Reading a minibinder interface on a Glycocaulis SRPBCC protein

A phenylalanine on a strand stands among the nonpolar side chains of this site, which is bordered by loops and a long helix. The target is an SRPBCC domain-containing protein from Glycocaulis, possibly just one domain of it, and the binder is a 68-residue minibinder. All structures and binding changes here were computed, not measured.

Target sequence: MTLSHDTVRFERSYDAMPEQVFAAGADSEAMSRWAVPGPDHELRYEASDFRVGGRDLARCGAKGDLRFRAEVLYLDIVQNERIVFAETISEAGKPLCAALVSIEIAAAGAGTRQIVTCQVTEFVDGMADGYRHGYGASLDNLAGELARAA

Starting binder: EKSAFELVAEEGLPSEDRKRLMRAIAERAIRKLREAGEPGPGHPPFVYSVLTPEEAREVIREFLEALR

Predicted complex (target, then binder):
């Protein structure tokens, strides 16, 4: 009847420096490595423009069936400290959700503390859980990406 | 071939049951990845592409049986 809304929040600590954490989230090629479940899946960027007012356009899904499309509009970027963007996800032209995502990055001791807040409006059931389960796992994958890059 | 969203929509369930079924599909996908030693699902829509259509139908079948 009405739209469903949910807010999902994560906090992570990494051994990497803030600039390394920021760079991994600003680089679509890096994200194609760490934001996927494994080799049977693909995140493919068709366009990426990391600047305020810039847009990313990506397709994703199982290899051979990249049925999901994600569009990002960057709203606020502070080098090494903050990235805020709007994201929409669709499947074969059908909108699934819209989200406002805020990523905060700060030095913490010899490493970095990151806070990610996702404010999700669901157009279909399940997409807030997609952020809850998927984004959390992405941040754990990011830790591995940062360790390999070190 | 149909996504988990399309397969669930075909069942015509009330909203609360539809939400629970989508959650069950996501939970089965996470278990599949864990048992395979894979990282978690990653970017938000991926959790809904982990199960094959046949695997998603199995979850749906189990859910509907438990519902009756």
């Amino acid at each position: 009847m009405t739209l469903s809304h949910d807010t999902v929040r994560f906090e992570r600590s990494y051994d990497a420096m803030p600039e390394q954490v920021f760079a991994a989230g600003a680089d679509s090629e890096a994200m194609s490595r760490w934001a996927v479940p494994g080799p049977d899946h693909e995140l493919r960027y068709e366009a990426s423009d990391f600047r305020v007012g810039g847009r990313d356009l990506a397709r994703c899904g199982a290899k051979g069936d990249l049925r999901f499309r994600a569009e990002v509009l960057y709203l606020d970027i502070v080098q090494n400290e903050r990235i805020v963007f709007a994201e929409t996800i669709s499947e074969a032209g059908k909108p699934l959700c819209a989200a406002l995502v805020s990523i905060e990055i700060a030095a913490a001791g010899a490493g970095t503390r990151q806070i990610v807040t996702c404010q999700v409006t669901e157009f279909v059931d399940g997409m807030a859980d997609g952020y809850r389960h998927g984004y959390g796992a992405s941040l754990d994958n990011l830790a591995g990406e940062l360790a390999r890059a070190a | 071939e149909k996504s988990a969203f399309e397969l669930v929509a075909e069942e015509g369930l009330p909203s609360e049951d539809r939400k629970r079924l989508m959650r069950a599909i996501a939970e089965r996908a996470i278990r599949k990845l864990r048992e395979a030693g894979e990282p978690g699902p990653g970017h938000p829509p991926f959790v809904y592409s982990v199960l094959t259509p046949e695997e998603a139908r199995e979850v749906i079948r189990e859910f509907l049986e438990a519902l009756r």

That phenylalanine is the target's F68. In the starting model, the binder's first helix laid F5 against it, while the second helix ran past the target's D125, D129 and H133. A binder loop led into the third helix, where P44, P45 and F46 rested on the target's strands and long helix. Each variant was made from the current lead, initially this design, and compared with it. Edits always refer to the binder.

Carrying F5L, G40P, P44G and F46Y, the binder formed a weaker predicted interaction than the current lead. Leucine 5 lost the target's V124 and M127, and glycine 44 gave up proline's packing on Y131 and Y135. Tyrosine 46 kept the target's L43 and C60 but left V36, P37 and H41. Proline 40, in the loop, added contact with the target's A137 and N141, apparently too little to compensate.

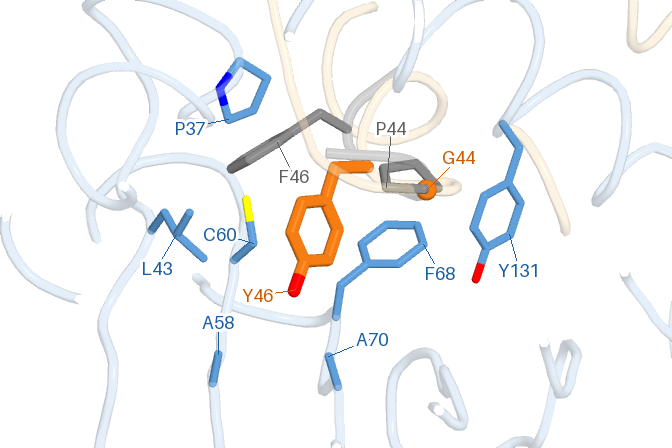
F46Y and P44G near the target's L43, C60, F68 and Y131, with old side chains gray, new ones orange and target residues blue. Each close-up shows one of several predicted models, with close polar atoms joined by dashes; a bond that most other predictions lack is treated as absent in the text.

The R18N and P41Y variant was predicted to bind far worse. On the second helix, asparagine 18 reduced a salt bridge with the target's D125 to a neutral hydrogen bond. In the loop, proline 41 had lain against the target's H133 and G134, which tyrosine only grazed. Glycine offers a flat patch of helix that may suit a compact ring better.

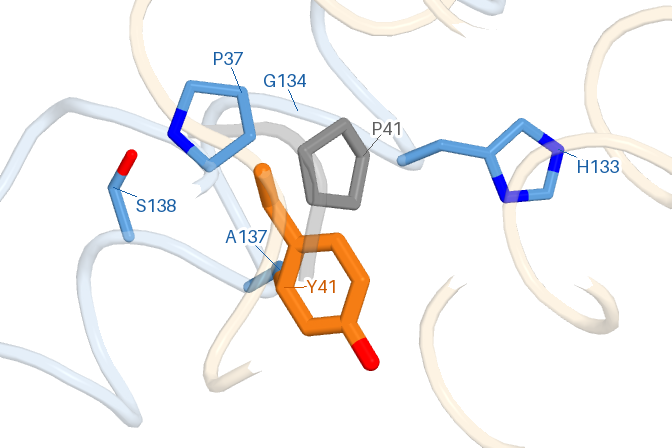
P41Y beside the target's H133, G134 and A137.

With F5Y and M22F in the binder, predicted affinity rose. Tyrosine 5 kept the ring's contacts with the target's F68, L96, V124 and M127, and its hydroxyl added a hydrogen bond to the M127 backbone. On the second helix, phenylalanine 22 covered the target's G126 as well as D125. Either edit could have helped, and both were carried forward.

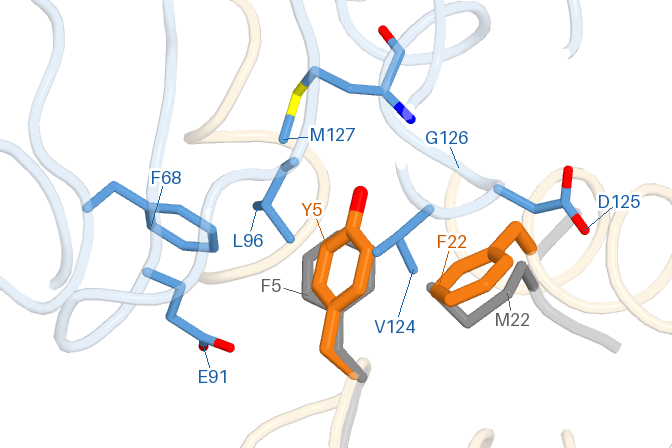
F5Y and M22F with the target's F68, L96 and V124 through M127.

Carrying E1Q and P39F, the binder made a much weaker modelled interaction. The N-terminal residue only brushed the target's R67 in either form. Loop residue 39 left the target's P37 for N141, and the binder's Y5 lost its hydrogen bond. Removing a proline may have loosened the loop.

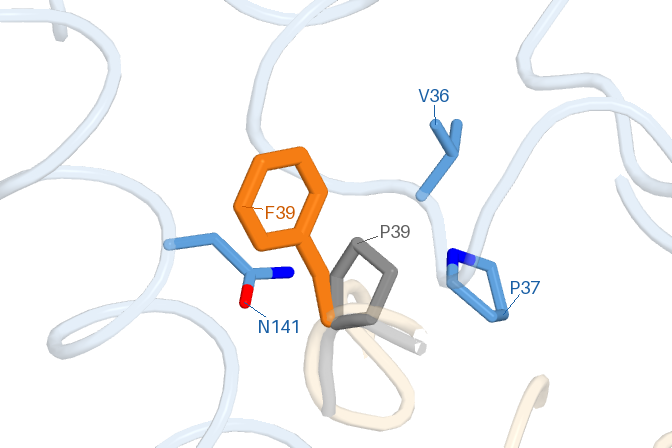
P39F near the target's V36, P37 and N141.

The E1H, E27R, P39Q and H43S variant was expected to bind worse. Glutamine 39 gained hydrogen bonds to the target backbone at R33, V36 and P37. However, serine 43, at the loop's end, lost histidine's hydrogen bond to the target's E87, perhaps because it was too short. Positions 1 and 27 made little contact before or after.

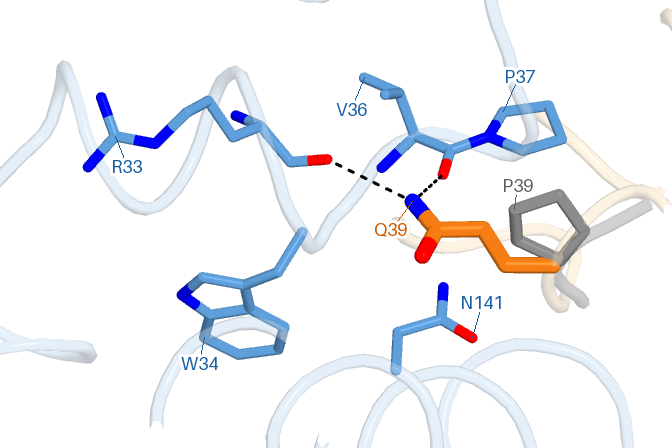
P39Q alongside the target's R33, V36, P37 and N141.

When Y5I, A26K, P41I and G42W went in, predicted affinity fell sharply. The model could not place the binder reliably, so there were no new contacts to read. Glycine 42 had lain close to the target's A35, G134 and S138, where tryptophan might not fit, but the edits also removed the binder's Y5 ring and P41.

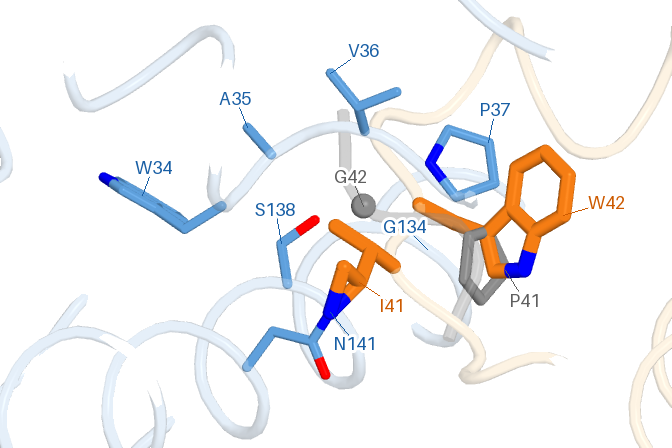
G42W and P41I with the target's A35, G134 and S138.

With S15P, I30T, P44Y and S49P, the computed interaction was far weaker than the current lead's. Again the binding geometry was uncertain. Serines 15 and 49 had hydrogen-bonded to the target's D125 and H41, while isoleucine 30 had touched H133 and proline 44 had met Y131 and Y135. Prolines can disrupt helices, and tyrosine may have been too bulky at 44.

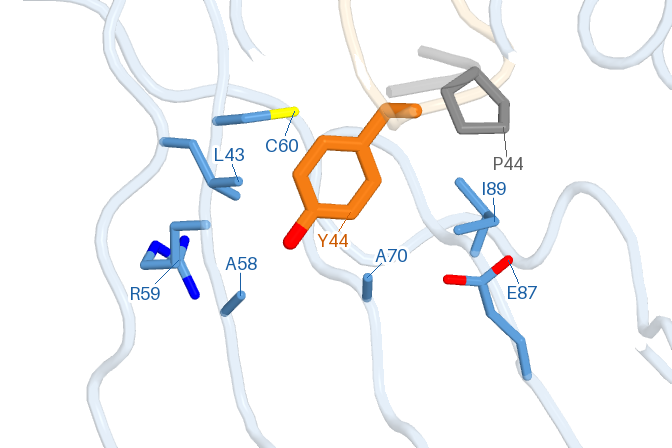
P44Y near the target's L43, C60, E87 and I89.

The Y5L and F22Y variant was predicted to bind less well. Leucine 5 still met the target's F68 and L96, but lost V124, M127 and the backbone hydrogen bond. Tyrosine 22 covered the target's D125 and G126 as phenylalanine had, making position 5 the likelier cause.

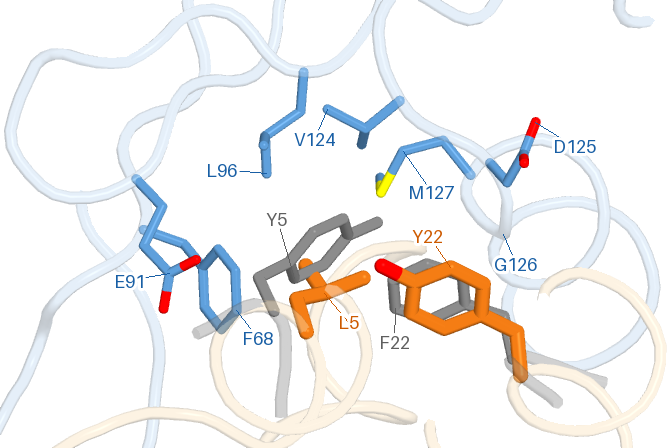
Y5L and F22Y with the target's F68, L96, D125 and M127.

On adding E1D and F46W, modelled affinity dropped steeply. Aspartate 1 had no lasting contact. Like tyrosine earlier, tryptophan 46 reached the target's F68 but left V36, H41, E42 and G61, suggesting that rings larger than phenylalanine sit differently in this pocket. The binder's Y5 and S15 also lost their hydrogen bonds.

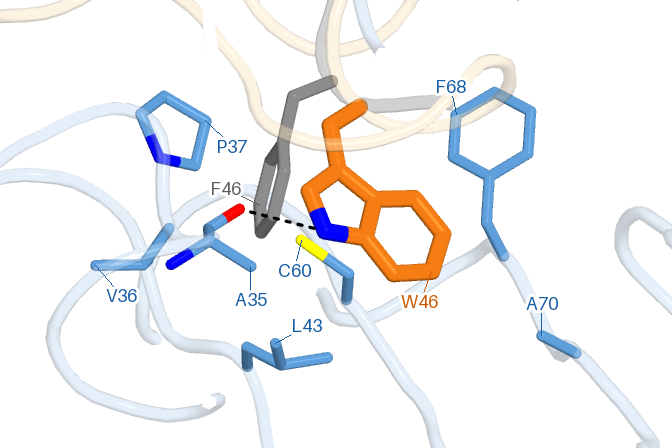
F46W among the target's V36, P37, L43, C60 and F68.

Carrying E1R, P45A, F46M and S49T, the binder formed a stronger predicted interaction. Flexible methionine 46 retained all of phenylalanine's partners. Threonine 49 hydrogen-bonded to the target's H41 and extended its packing from G61 to F68, plausibly through its extra methyl. Alanine 45 kept the target's F68 and M127 but released C60 and I89, and the backbone of arginine 1 bonded to R67. All four were kept, with their individual contributions unresolved.

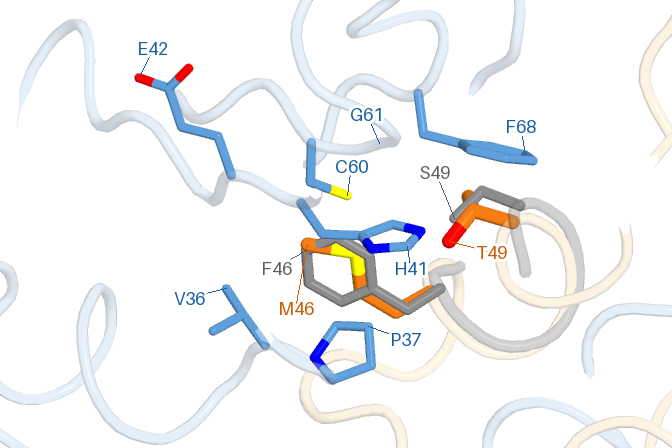
F46M and S49T with the target's V36, H41, C60, G61 and F68.

The E6D, E38I, P39L and P41W variant bound far worse in the model. Aspartate 6, on the first helix, paired with the target's R67 but approached the like-charged E91. In the loop, isoleucine 38 stayed peripheral, leucine 39 left the target's P37, and tryptophan 41 gained P37, A137 and S138. Meanwhile the binder's S3, Y5 and H43 all lost hydrogen bonds, so the bulkier loop may have unseated it.

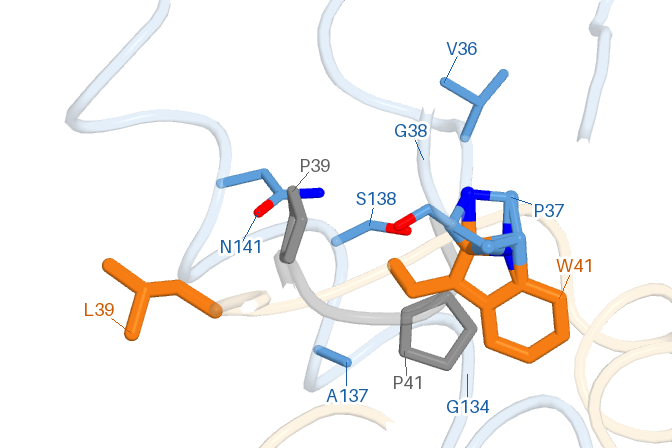
P41W and P39L near the target's P37, G134, A137 and S138.

When I30V and E38K were introduced, predicted affinity increased. The smaller valine 30, on the second helix, touched the target's A137 instead of H133. Lysine 38, like the glutamate, only skimmed the target's P37. These contacts do not really explain the gain, but both edits entered the current lead.

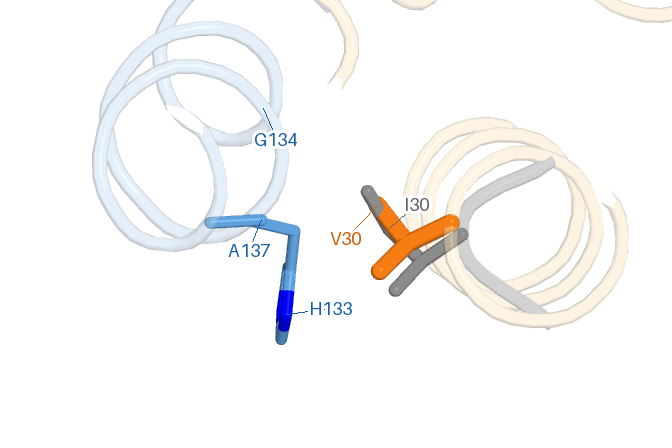
I30V beside the target's H133, G134 and A137.

With S15L and E27R, both on the second helix, the modelled interaction was weaker. Leucine 15 could not replace serine's hydrogen bond to the target's D125. Arginine 27 still lay on the target's H133, though the charge reversal may have mattered beside a helix that also carries R132.

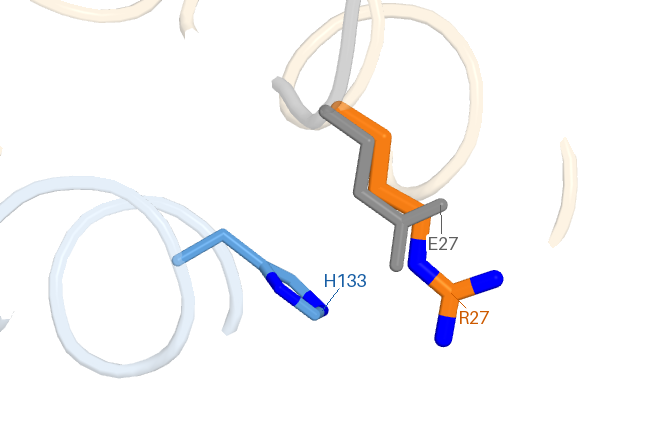
E27R next to the target's H133.

The Y5L, A26L, E27D and G40R variant was predicted to bind much worse. Leucine 5 kept only the target's F68 and M127, without the hydrogen bond, and the shorter aspartate 27 lost H133. Leucine 26 gained the target's D129 and H133, and arginine 40 paired with D140, but these additions did not rescue the combination.

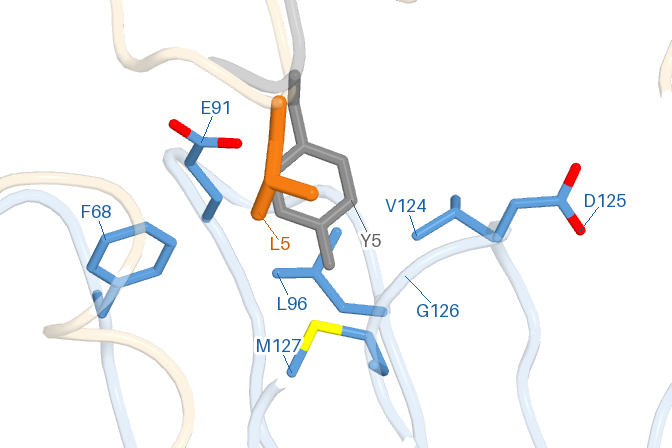
Y5L with the target's F68, L96, V124 and M127.

With Y5W, E6Q, L33F and K38Y in place, computed affinity fell a long way. Tryptophan 5 lost the target's L96 and moved its backbone hydrogen bond from M127 to D125, so this ring may have been too large. Glutamine 6 made no steady contact, and neighboring serine 3 lost the target's R67 and E91. Phenylalanine 33, on the second helix, kept the target's P37, while tyrosine 38 reached the target's G38 and P39.

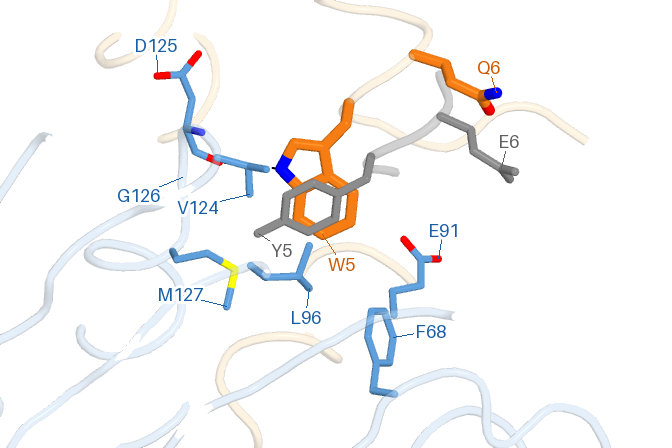
Y5W and E6Q near the target's F68, E91, L96, D125 and M127.

Carrying R1M, F22L, R23Y and G40S, the binder had a far weaker predicted interaction. Tyrosine 23 gave up the second helix's salt bridge to the target's D129, a plausible cost, and the binder's Y5 lost its hydrogen bond. Leucine 22 kept its partners, methionine 1 bonded through its backbone to the target's R67, and serine 40 added a hydrogen bond to the A137 backbone.

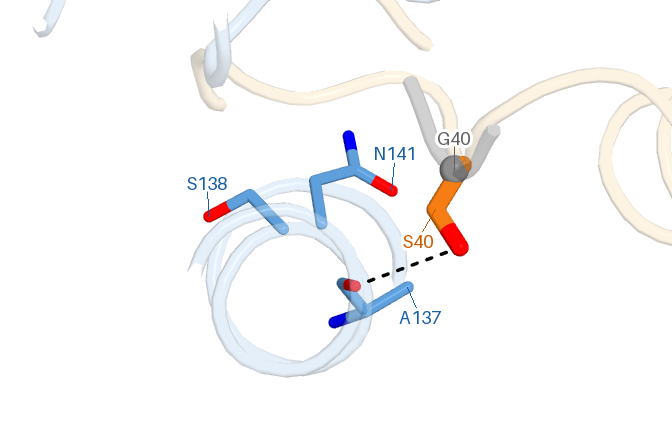
G40S beside the target's A137, S138 and N141.

The Y5K, F22R, P39Y and T49S variant was expected to bind far worse. Lysine 5, a charge in a largely nonpolar patch, retained only the target's L96. Serine 49 lost threonine's packing on the target's G61 and F68, and tyrosine 39 left P37 for D140 and N141. Arginine 22 added a salt bridge to the target's D125, seemingly a poor exchange for those losses.

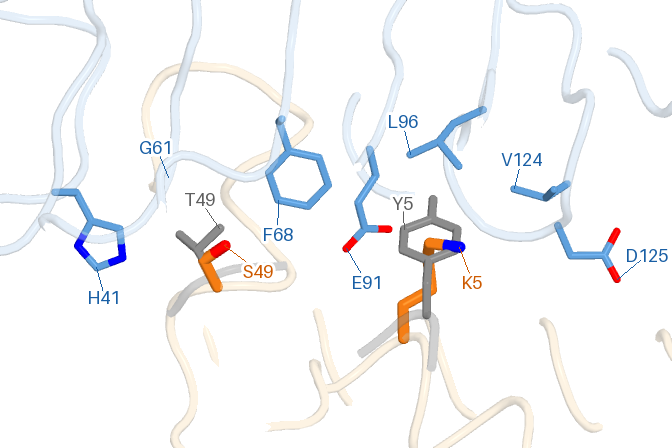
Y5K and T49S with the target's H41, G61, F68 and L96.

When S3H and A26Q went in, predicted affinity dropped markedly. Near the N-terminus, histidine 3 traded serine's hydrogen bond with the target's E91 for one with R67, and touched F68. The binder's Y5 switched its own bond from the M127 backbone to E91, suggesting that histidine had nudged it aside. Glutamine 26 gained the target's D129 and H133, but may also have contributed to the decline.

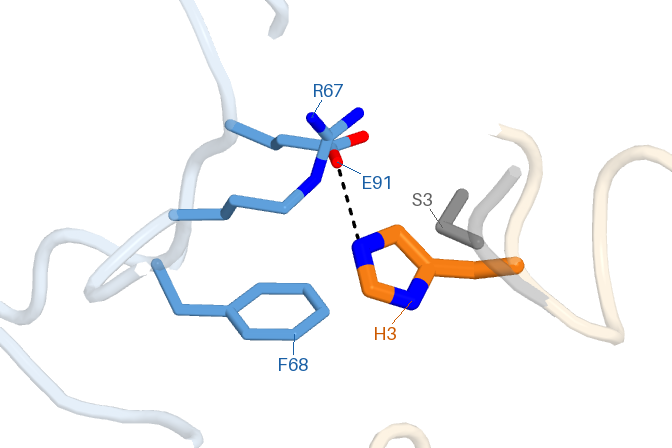
S3H beside the target's R67, F68 and E91.

The best design was therefore the lead that emerged from I30V and E38K, which also carried E1R, F5Y, M22F, P45A, F46M and S49T. It was predicted to bind far better than the start, with a confidently modelled interface.

Final binder: RKSAYELVAEEGLPSEDRKRLFRAIAERAVRKLREAGKPGPGHPAMVYTVLTPEEAREVIREFLEALR

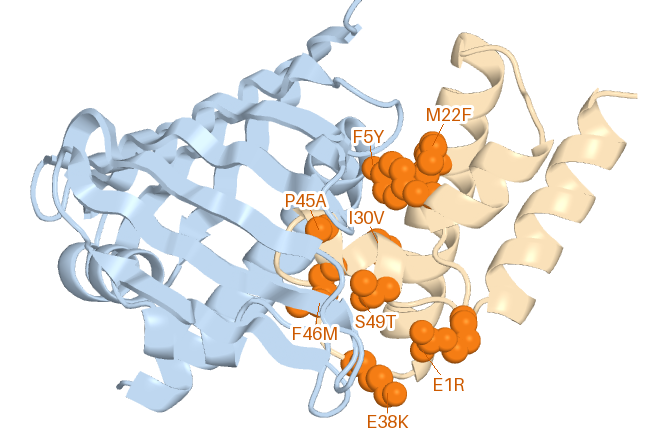
The final complex, with the target pale blue, the binder pale orange and side chains changed from the start as orange spheres.

The predictions favored two closely fitted anchors, although every edit was tested alongside others. One was tyrosine at binder position 5, packing against the target's F68, L96 and V124 while bonding to the M127 backbone. The other was the third helix, with proline at 44, a small residue at 45, methionine or phenylalanine at 46, Y48 against the target's G126 and M127, and threonine at 49 beside H41.

Around these, the models favored serine at binder position 3 for the target's E91 and histidine at 43 for E87. The target's D125 was best served by the binder's S15, R18 and K19 with phenylalanine at 22, and D129 by arginine at 23. Valine at 30 and the compact proline-glycine loop from 39 to 42 completed the fit. The predictions argued against bulk in that loop, larger rings at 46, replacing tyrosine 5, and trading established hydrogen bonds for extra contacts at the rim.